Mutations in a nanobody designed against human HMCES

The target was human abasic site processing protein HMCES: CGRTSCHLPRDVLTRACAYQDRRGQQRLPEWRDPDKYCPSYNKSPQSNSPVLLSRLHFEKDADSSERIIAPMRWGLVPSWFKESDPSKLQFNTTNCRSDTVMEKRSFKVPLGKGRRCVVLADGFYEWQRCQGTNQRQPYFIYFPQIKTEKSGSIGAADSPENWEKVWDNWRLLTMAGIFDCWEPPEGGDVLYSYTIITVDSCKGLSDIHHRMPAILDGEEAVSKWLDFGEVSTQEALKLIHPTENITFHAVSSVVNNSRNNTPECLAPV

The starting nanobody, numbered sequentially along its chain, was: EVQLVESGGRLVRTGGSLRLSCAASGLTFSSYAMGWFRQAPGKEREVVAAISRSGGSTWHADFVKGRFTISRDNAKNTVYLQMNSLKPEDTAVYYCAADWGYSWLSPEYDYWGQGTQVTVSS

Modelled complex:
């Protein structure tokens, strides 16, 4: 998983993240660093995307079931990294394989500190290798959405009225992530960064790609992944598995160039 | 400044019972997950049991399953290990530990006690 869409305006995104705390109280996540949120149909590694994490990471007496939403850098920068420029990291931290997460220091250490997050997206892109050619067919992959006859086409990017029909009630993709906090050696703000955990693809996606993000399907899974105060690392890892509750459609090659940030990136072809 | 002080370790006979206590000071006790570890002579320290901040979630190693029970009293800043059906193999120094992240990976816990000796005789 190396490309996502996360294009909703901040207020729409926030409403899509409504949840219940452990006492059953309806809440919205509280933003940290909202000015760093950069919505785009075409997010790539090193860009910022919003994640959910427990309020307990920021307030020592907080209810660990309460959620913060914050933009973080895609591509985990370990707390022990010694260079001044994170782009100089010599190994890929865009993704973390579930079967080796406890063997890799870059992921094991923050995971053991309870640094679990939920990475938010409209959906993600994968490229299917076509037999006998160098051509790749991109697909947009997302949760099945509740449809009405009034639901707009995803491809109705040129009609503002149709945007609301598609996106106002969109079920965001919720992926399991690990984050870390890096203090630049020259000083300045702490850098929050994340990796997306991957698993073997479910049967429905295996013809597109052999790996998929670990998807947290439903509020129980999301709550347990986030709540490091009550759910141990080892119990949380049991949530990491493939899901068949996923759908997709082919998209045009417009998405191939990461500078293209238009609705056409995810429009069905 | 953070102190974890274990107590209750002693000599007991096989099949006997023992309750270990660990009193915490210098930290906000209810903000930390707690664990019990043990180390026998010549062996590596191993996790025995762990408990969440509220006490609502516990974990026990397979080698003590059904015999040991971890609990906590946040009002008294104390974590306990009830040890039943003791075996000679349970002979070890038992350590109390506090952890922000609620992991059972030794030695990844943030704070450690000095340990209390448990000896189980034949």
């Amino acid at each position: 998983c190396g490309r996502t869409s996360c294009h909703l305006p901040r207020d729409v995104l926030t409403r899509a993240c409504a949840y219940q705390d452990r006492r059953g109280q309806q809440r919205l996540p509280e933003w940290r660093d909202p000015d760093k949120y950069c919505p785009s149909y075409n997010k790539s590694p090193q860009s910022n995307s919003p994640v959910l994490l427990s309020r307990l990471h920021f307030e020592k007496d907080a209810d660990s079931s309460e959620r913060i939403i914050a933009p973080m850098r895609w591509g985990l920068v370990p707390s022990w990294f010694k260079e001044s420029d994170p782009s100089k990291l010599q190994f890929n931290t865009t993704n973390c394989r579930s079967d080796t997460v406890m063997e890799k220091r870059s992921f094991k250490v923050p995971l053991g500190k309870g640094r679990r997050c939920v990475v938010l997206a409209d959906g993600f892109y994968e490229w299917q290798r076509c037999q006998g050619t160098n051509q790749r067919q991109p697909y947009f992959i997302y949760f099945p959405q509740i449809k009405t006859e009034k639901s707009g086409s995803i491809g109705a990017a040129d009609s503002p009225e149709n945007w609301e029909k598609v996106w106002d009630n969109w079920r965001l993709l919720t992926m399991a992530g690990i984050f870390d906090c890096w203090e630049p050696p020259e000083g300045g703000d702490v850098l929050y960064s994340y990796t997306i955990i991957t698993v073997d693809s479910c049967k429905g996606l295996s013809d597109i790609h052999h790996r998929m993000p670990a998807i947290l399907d439903g509020e129980e899974a999301v709550s347990k992944w986030l709540d490091f105060g009550e759910v141990s690392t080892q119990e949380a890892l049991k949530l990491i598995h493939p899901t068949e509750n996923i759908t997709f459609h082919a998209v045009s090659s417009v998405v191939n160039n990461s500078r293209n940030n238009t609705p056409e990136c995810l429009a069905p072809v | 400044e953070v102190q974890l002080v274990e107590s209750g370790g002693r000599l007991v006979r096989t099949g006997g019972s023992l309750r270990l206590s660990c009193a915490a000071s210098g930290l906000t006790f209810s903000s930390y997950a707690m664990g019990w570890f043990r180390q026998a002579p010549g062996k590596e320290r191993e996790v025995v049991a762990a408990i969440s901040r509220s006490g609502g979630s516990t974990w026990h190693a397979d080698f003590v399953k059904g015999r040991f029970t971890i609990s906590r009293d946040n009002a008294k800043n104390t974590v306990y290990l009830q040890m039943n059906s003791l075996k000679p193999e349970d002979t070890a120094v038992y350590y109390c530990a506090a952890d922000w992240g609620y992991s059972w990976l030794s030695p990844e816990y943030d704070y450690w006690g000095q340990g209390t000796q448990v000896t189980v005789s034949s």

All structures and binding effects described here came from computational prediction, and none was measured.

1. We began with L105Y in the binder's CDR3, which seemed favorable to predicted binding when placed in the starting design. Leu105 had rested against the target's Met102. The tyrosine kept that contact and also reached the target's Lys108 and Gly112, so its longer, flat side chain probably covered this helical patch more fully. This mutant became the current lead.

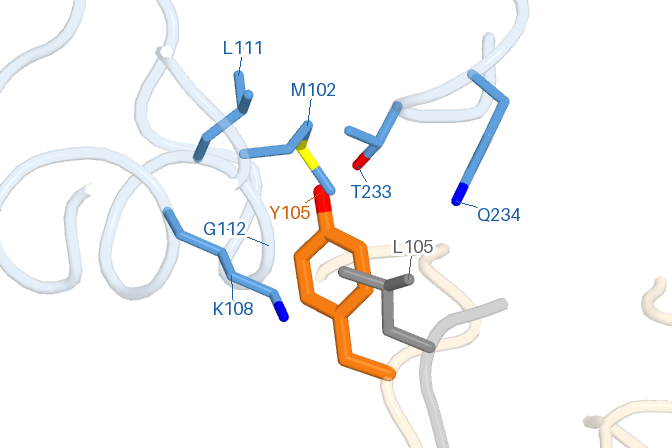
L105Y is shown near target Met102, Lys108 and Gly112, with the old side chain gray, the new one orange and target residues blue. Here and below, any dashes link polar atoms that lie close in one sampled model; only those that persist from model to model count as bonds in the text.

2. After W100F+G101A+W104L in CDR3, the modelled interface was plausibly as stable as before. Phe100 kept the tryptophan's contacts with target Leu56, Lys60 and Phe228, and the new methyl group of Ala101 met target Lys113 and Phe228. Leu104 still touched target Gln234 but gave up a hydrogen bond to it, along with contact with target Ser232. Neighboring binder residues gained hydrogen bonds, while Tyr105 slipped off target Lys108 and Gly112. Gains and losses may have cancelled, and the current lead stayed.

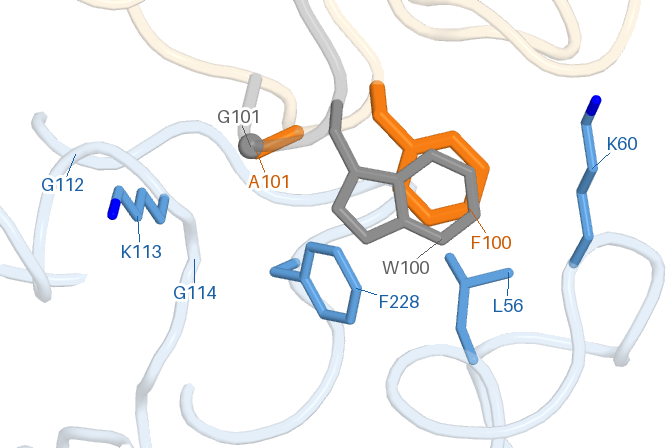
W100F+G101A is shown with target Leu56, Lys60, Lys113 and Phe228.

3. S54N, in CDR2, appeared strongly detrimental to predicted binding and was not kept. Both the serine and the asparagine hydrogen-bonded to target Glu230. Elsewhere the binder's Trp104 lost contact with target Ser232, although new polar contacts formed, including a salt bridge from binder Glu108 to target Arg105. These changes did not explain so large a drop.

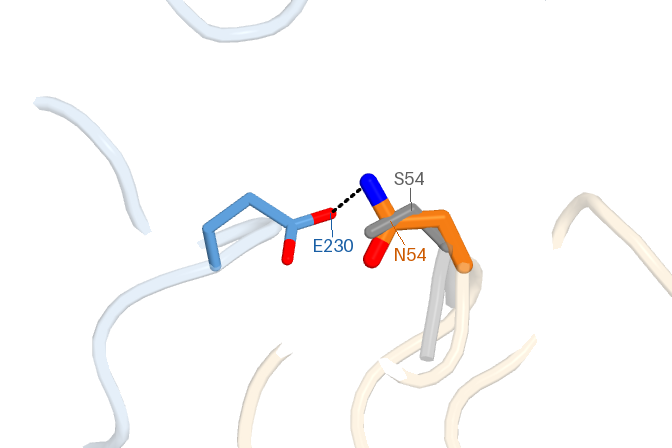
S54N is shown beside target Glu230.

4. W104L+P107D+E108A, when placed in the current lead, seemed favorable to computed binding. Pro107 had made no lasting contact, whereas Asp107 formed a salt bridge with target Lys108. Leu104 lay against target Ser232 and Gln234 as the tryptophan had, without the side-chain hydrogen bond. Binder position 108 went from grazing target Val109 to grazing Gly112. The new charge pair was a possible source of the gain, but no mutant tested it alone. All three mutations were carried forward.

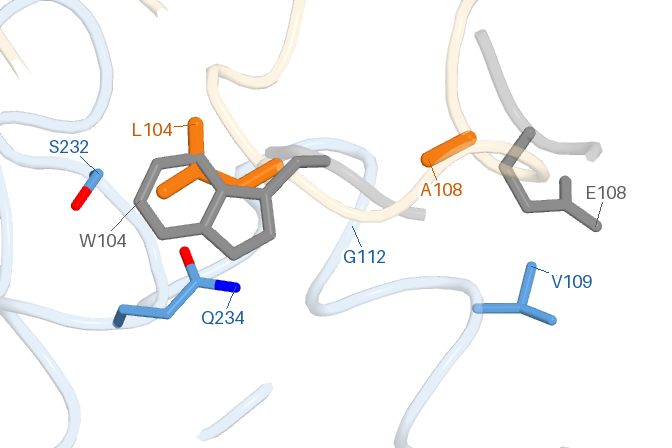
W104L+E108A is shown with target Val109, Gly112, Ser232 and Gln234.

5. The predicted interface after Y105T+S106E was plausibly far less stable. In the current lead, Tyr105 covered target Met102, Lys108 and Gly112 and hydrogen-bonded to the backbone of the latter two. The short threonine only brushed Met102, and binder Leu104 lost target Ser232. Neither serine nor glutamate at 106 engaged the target steadily. Removing the tyrosine's contacts with nothing to replace them probably caused the loss, and the mutant was dropped.

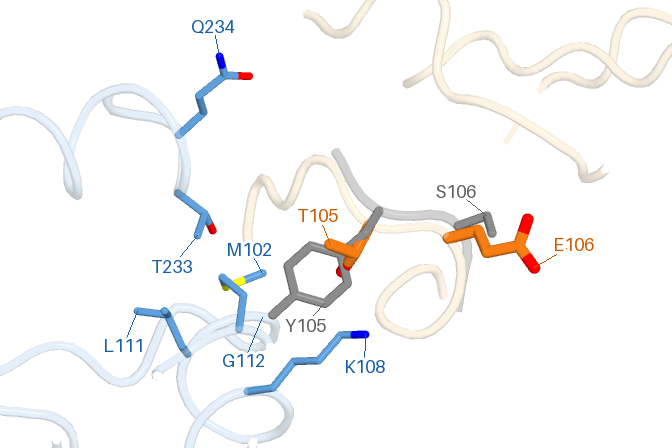
Y105T+S106E is shown near target Met102, Lys108 and Gly112.

6. W100Y+S103H appeared severely detrimental to modelled binding. Trp100 had sat against target Leu56 and Phe228, and Ser103 against target Gly112. The mutant could not be placed reliably on the target, so there were no new contacts to interpret and no way to divide the blame. The current lead was unchanged.

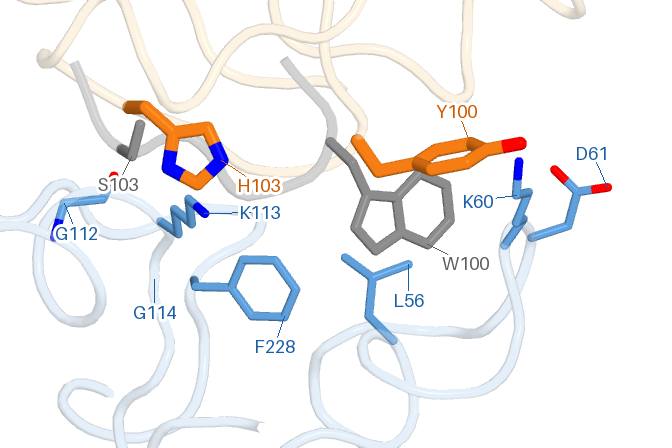
W100Y+S103H is shown near target Leu56, Gly112 and Phe228, with the old binder laid onto the new pose.

7. W100F+S103H+S106E, introduced into the current lead, seemed highly unfavorable to predicted binding and was discarded. It altered the same two contact residues as mutant 6, plus the unengaged Ser106, and again the binding geometry was uncertain. The shared histidine was a suspect in this background, since it was much bulkier than the serine beside target Gly112, but it was never tried alone.

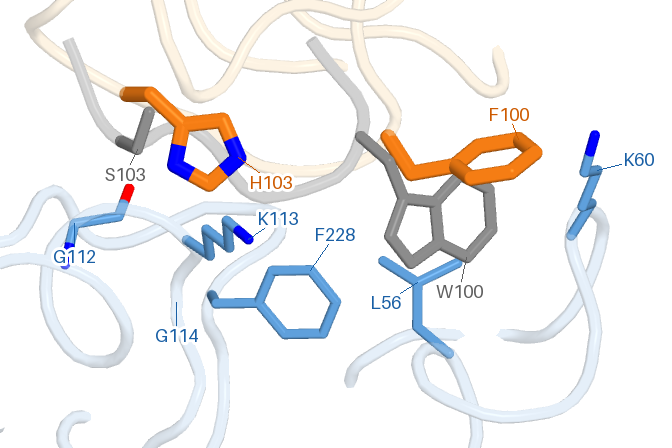
W100F+S103H is shown near target Leu56, Gly112 and Phe228, with the old binder superimposed on the new pose.

8. With W100Y+Y105E, the computed interface was plausibly much less stable, and the current lead stood. No trustworthy arrangement of the complex emerged. Glutamate lacked the ring that Tyr105 had laid across target Met102, Lys108 and Gly112, so this may have been another uncompensated loss, although a contribution from position 100 could not be excluded.

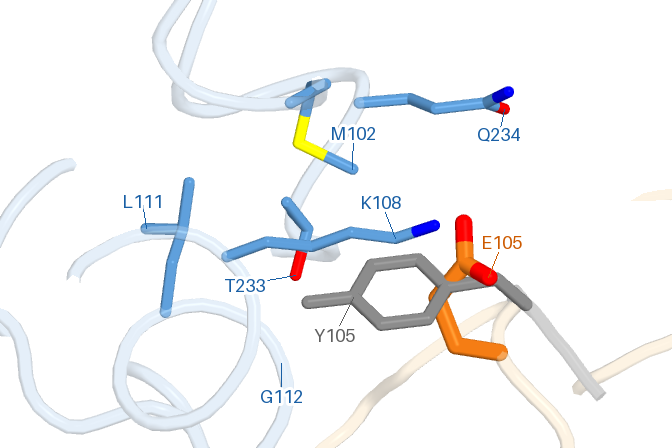
Y105E is shown with target Met102, Lys108 and Gly112.

9. D99N+W100Y+Y105D appeared beneficial to predicted binding. Asp99 had only skimmed target Gly112, whereas Asn99, whose amide can donate a hydrogen bond, bonded to its backbone. Tyr100 contacted target Leu56, Lys60 and Phe228 and hydrogen-bonded to the Leu56 backbone. Asp105 traded the tyrosine's contacts for a salt bridge with target Lys108. Binder Ser31 and Arg53 gained hydrogen bonds to the target's backbone, while Ser103 and Leu104 lost some packing. W100Y had featured in two large setbacks, so its partners evidently mattered; perhaps Asn99 took over the hold on Gly112 from Tyr105. This mutant became the current lead.

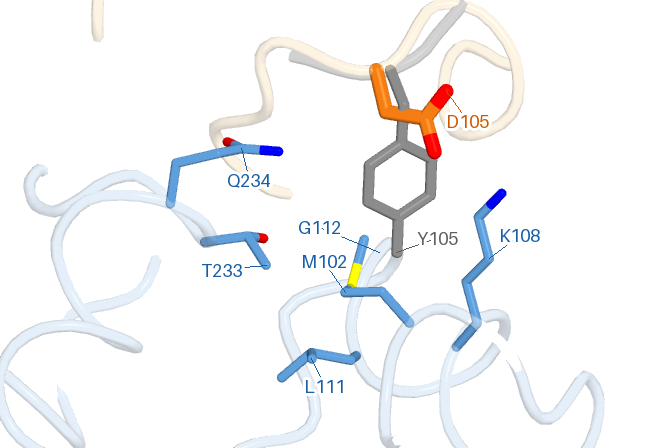
Y105D is shown with target Met102, Lys108 and Gly112.

10. T28W+S54Q+N99Q+Y102S, spread over all three CDRs of the current lead, seemed very unfavorable to modelled binding and was not kept. Its position on the target was unresolved, leaving only the old contacts as clues. Thr28 had been peripheral, but Ser54 had hydrogen-bonded to target Glu230 and Asn99 to target Gly112. Tyr102 had lain along target Glu230, Val231 and Ser232, a surface that serine could hardly cover. Any of these changes might have contributed.

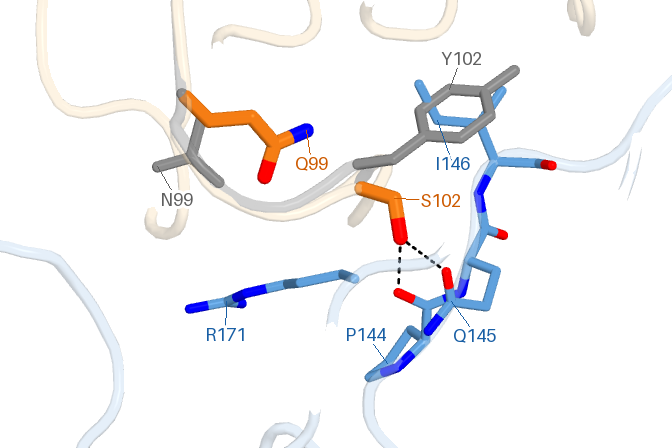
N99Q+Y102S is shown with target Pro144, Gln145, Ile146 and Arg171, with the old binder laid onto the new pose.

11. After S31R+Y32Q+Y100Q+S103R, the predicted interface was plausibly far less stable, and the mutant was set aside without a dependable model of its contacts. Ser31 had hydrogen-bonded to the backbone of target Lys60, while Tyr32 and Ser103 had made only glancing contact. Taking the Tyr100 ring away from the hydrophobic target residues Leu56 and Phe228 may have hurt, as may adding arginines near a lysine-bearing surface.

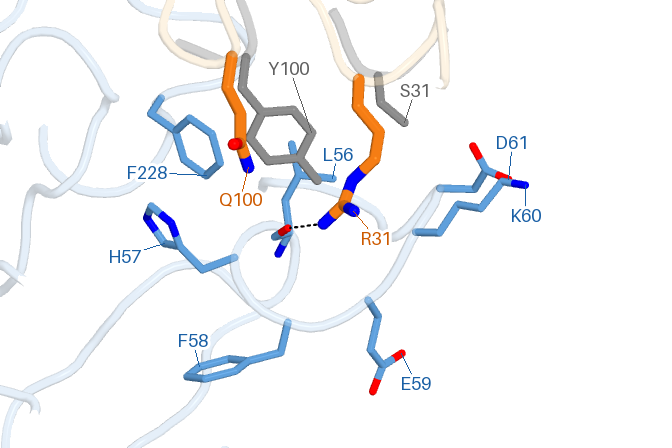
S31R+Y100Q is shown with target Leu56, Lys60, Asp61 and Phe228.

12. S30N+G101A+S103H+D105T+S106E appeared slightly beneficial to computed binding. Ala101 settled against target Lys113 and Phe228, which glycine had scarcely reached. His103 replaced a marginal serine contact with packing against target Gly112 and Thr233 and a hydrogen bond to Thr233, and binder Leu104 regained target Ser232. Against that, Thr105 gave up the salt bridge to target Lys108, and Asn30 and Glu106 made no persistent contact. His103, Thr105 and Glu106 had all occurred in much poorer mutants, so the surrounding loop probably determined whether they were tolerated. All five mutations entered the current lead.

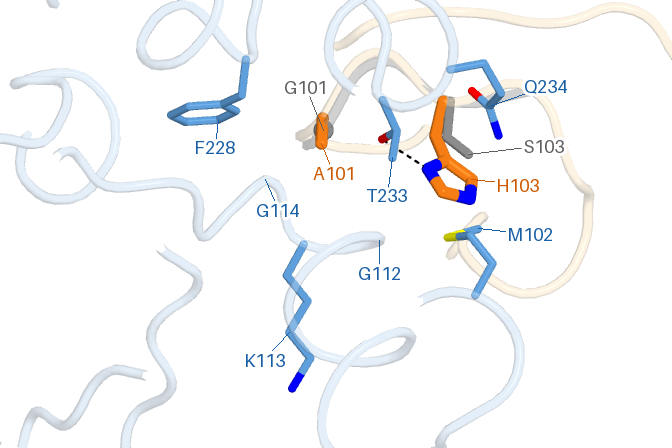
G101A+S103H is shown with target Gly112, Lys113, Phe228 and Thr233.

13. F63S+T105E, when placed in the current lead, seemed inconsequential for predicted binding. Framework position 63 had no regular contact with the target before or after. Glu105 exchanged a faint touch on target Gln234 for a salt bridge with target Lys108, while binder Leu104 lost target Serer232's packing contact. Restoring the charge pair thus brought no clear net gain, and neither mutation was kept.

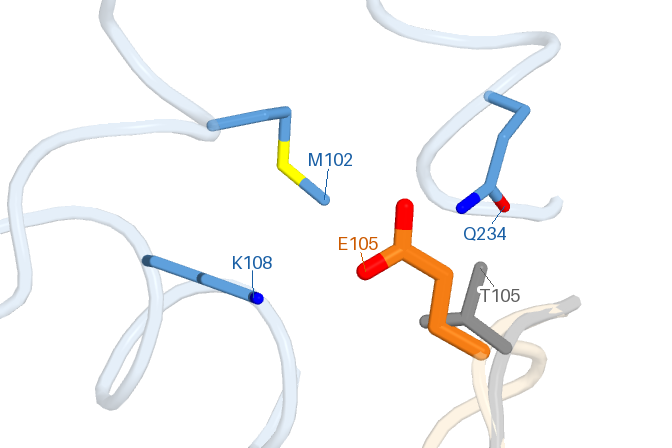
T105E is shown with target Met102, Lys108 and Gln234.

14. The modelled interface after Y100L was plausibly as stable as before. Leucine stayed against target Phe228 but lost the tyrosine's packing and hydrogen bond with target Leu56, and binder Leu104 again lost target Ser232. This suggested that hydrophobic contact with Phe228 mattered more here than an aromatic ring. The current lead was retained.

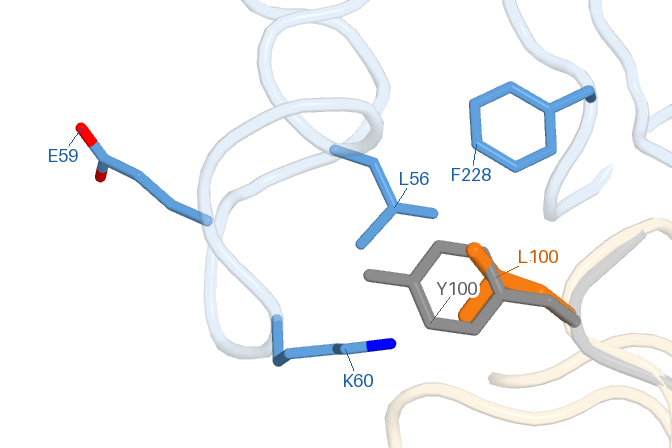
Y100L is shown with target Leu56, Glu59, Lys60 and Phe228.

The best design overall was mutant 12, which had a confidently modelled interface and was predicted to bind far better than the start. It carried S30N+D99N+W100Y+G101A+S103H+W104L+L105T+S106E+P107D+E108A.

Its sequence was: EVQLVESGGRLVRTGGSLRLSCAASGLTFNSYAMGWFRQAPGKEREVVAAISRSGGSTWHADFVKGRFTISRDNAKNTVYLQMNSLKPEDTAVYYCAANYAYHLTEDAYDYWGQGTQVTVSS

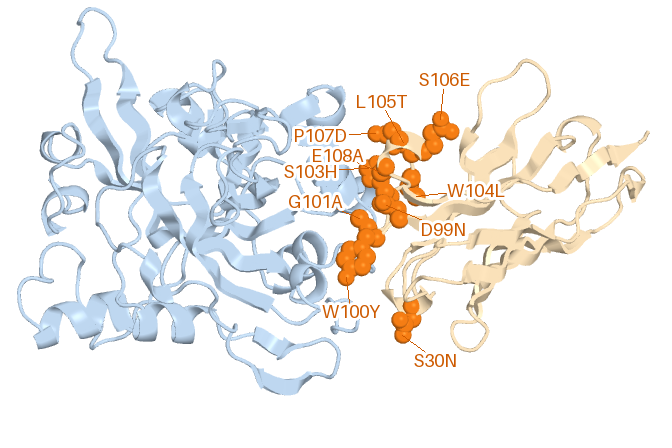
The whole final complex is shown with the target pale blue, the binder pale orange and the side chains that differ from the start as orange spheres.

So what did this target want from a binder? The predictions favored a CDR3 running along the target from Phe228 to Gln234, with binder Tyr102 pairing backbone to backbone with target Phe228 and Thr233. Around it, they favored a sizeable hydrophobic or aromatic side chain at binder position 100, and accommodated a small alanine at 101, histidine at 103 in the final loop, and leucine or tryptophan at 104. In CDR2, Ser52 and Ser54 hydrogen-bonded to target Glu230, while Arg53 lay against target Leu56 and Gly229.

The predictions also favored designs with a hydrogen bond to the backbone of target Gly112, from binder Tyr105 or Asn99. An acidic residue facing target Lys108 accompanied two gains but did not guarantee one. They argued against asparagine at binder position 54, against removing Tyr105 without compensation, and, less certainly, against polar replacements for the rings at 100 and 102. Because most mutations came in groups, these preferences applied to combinations more securely than to single residues.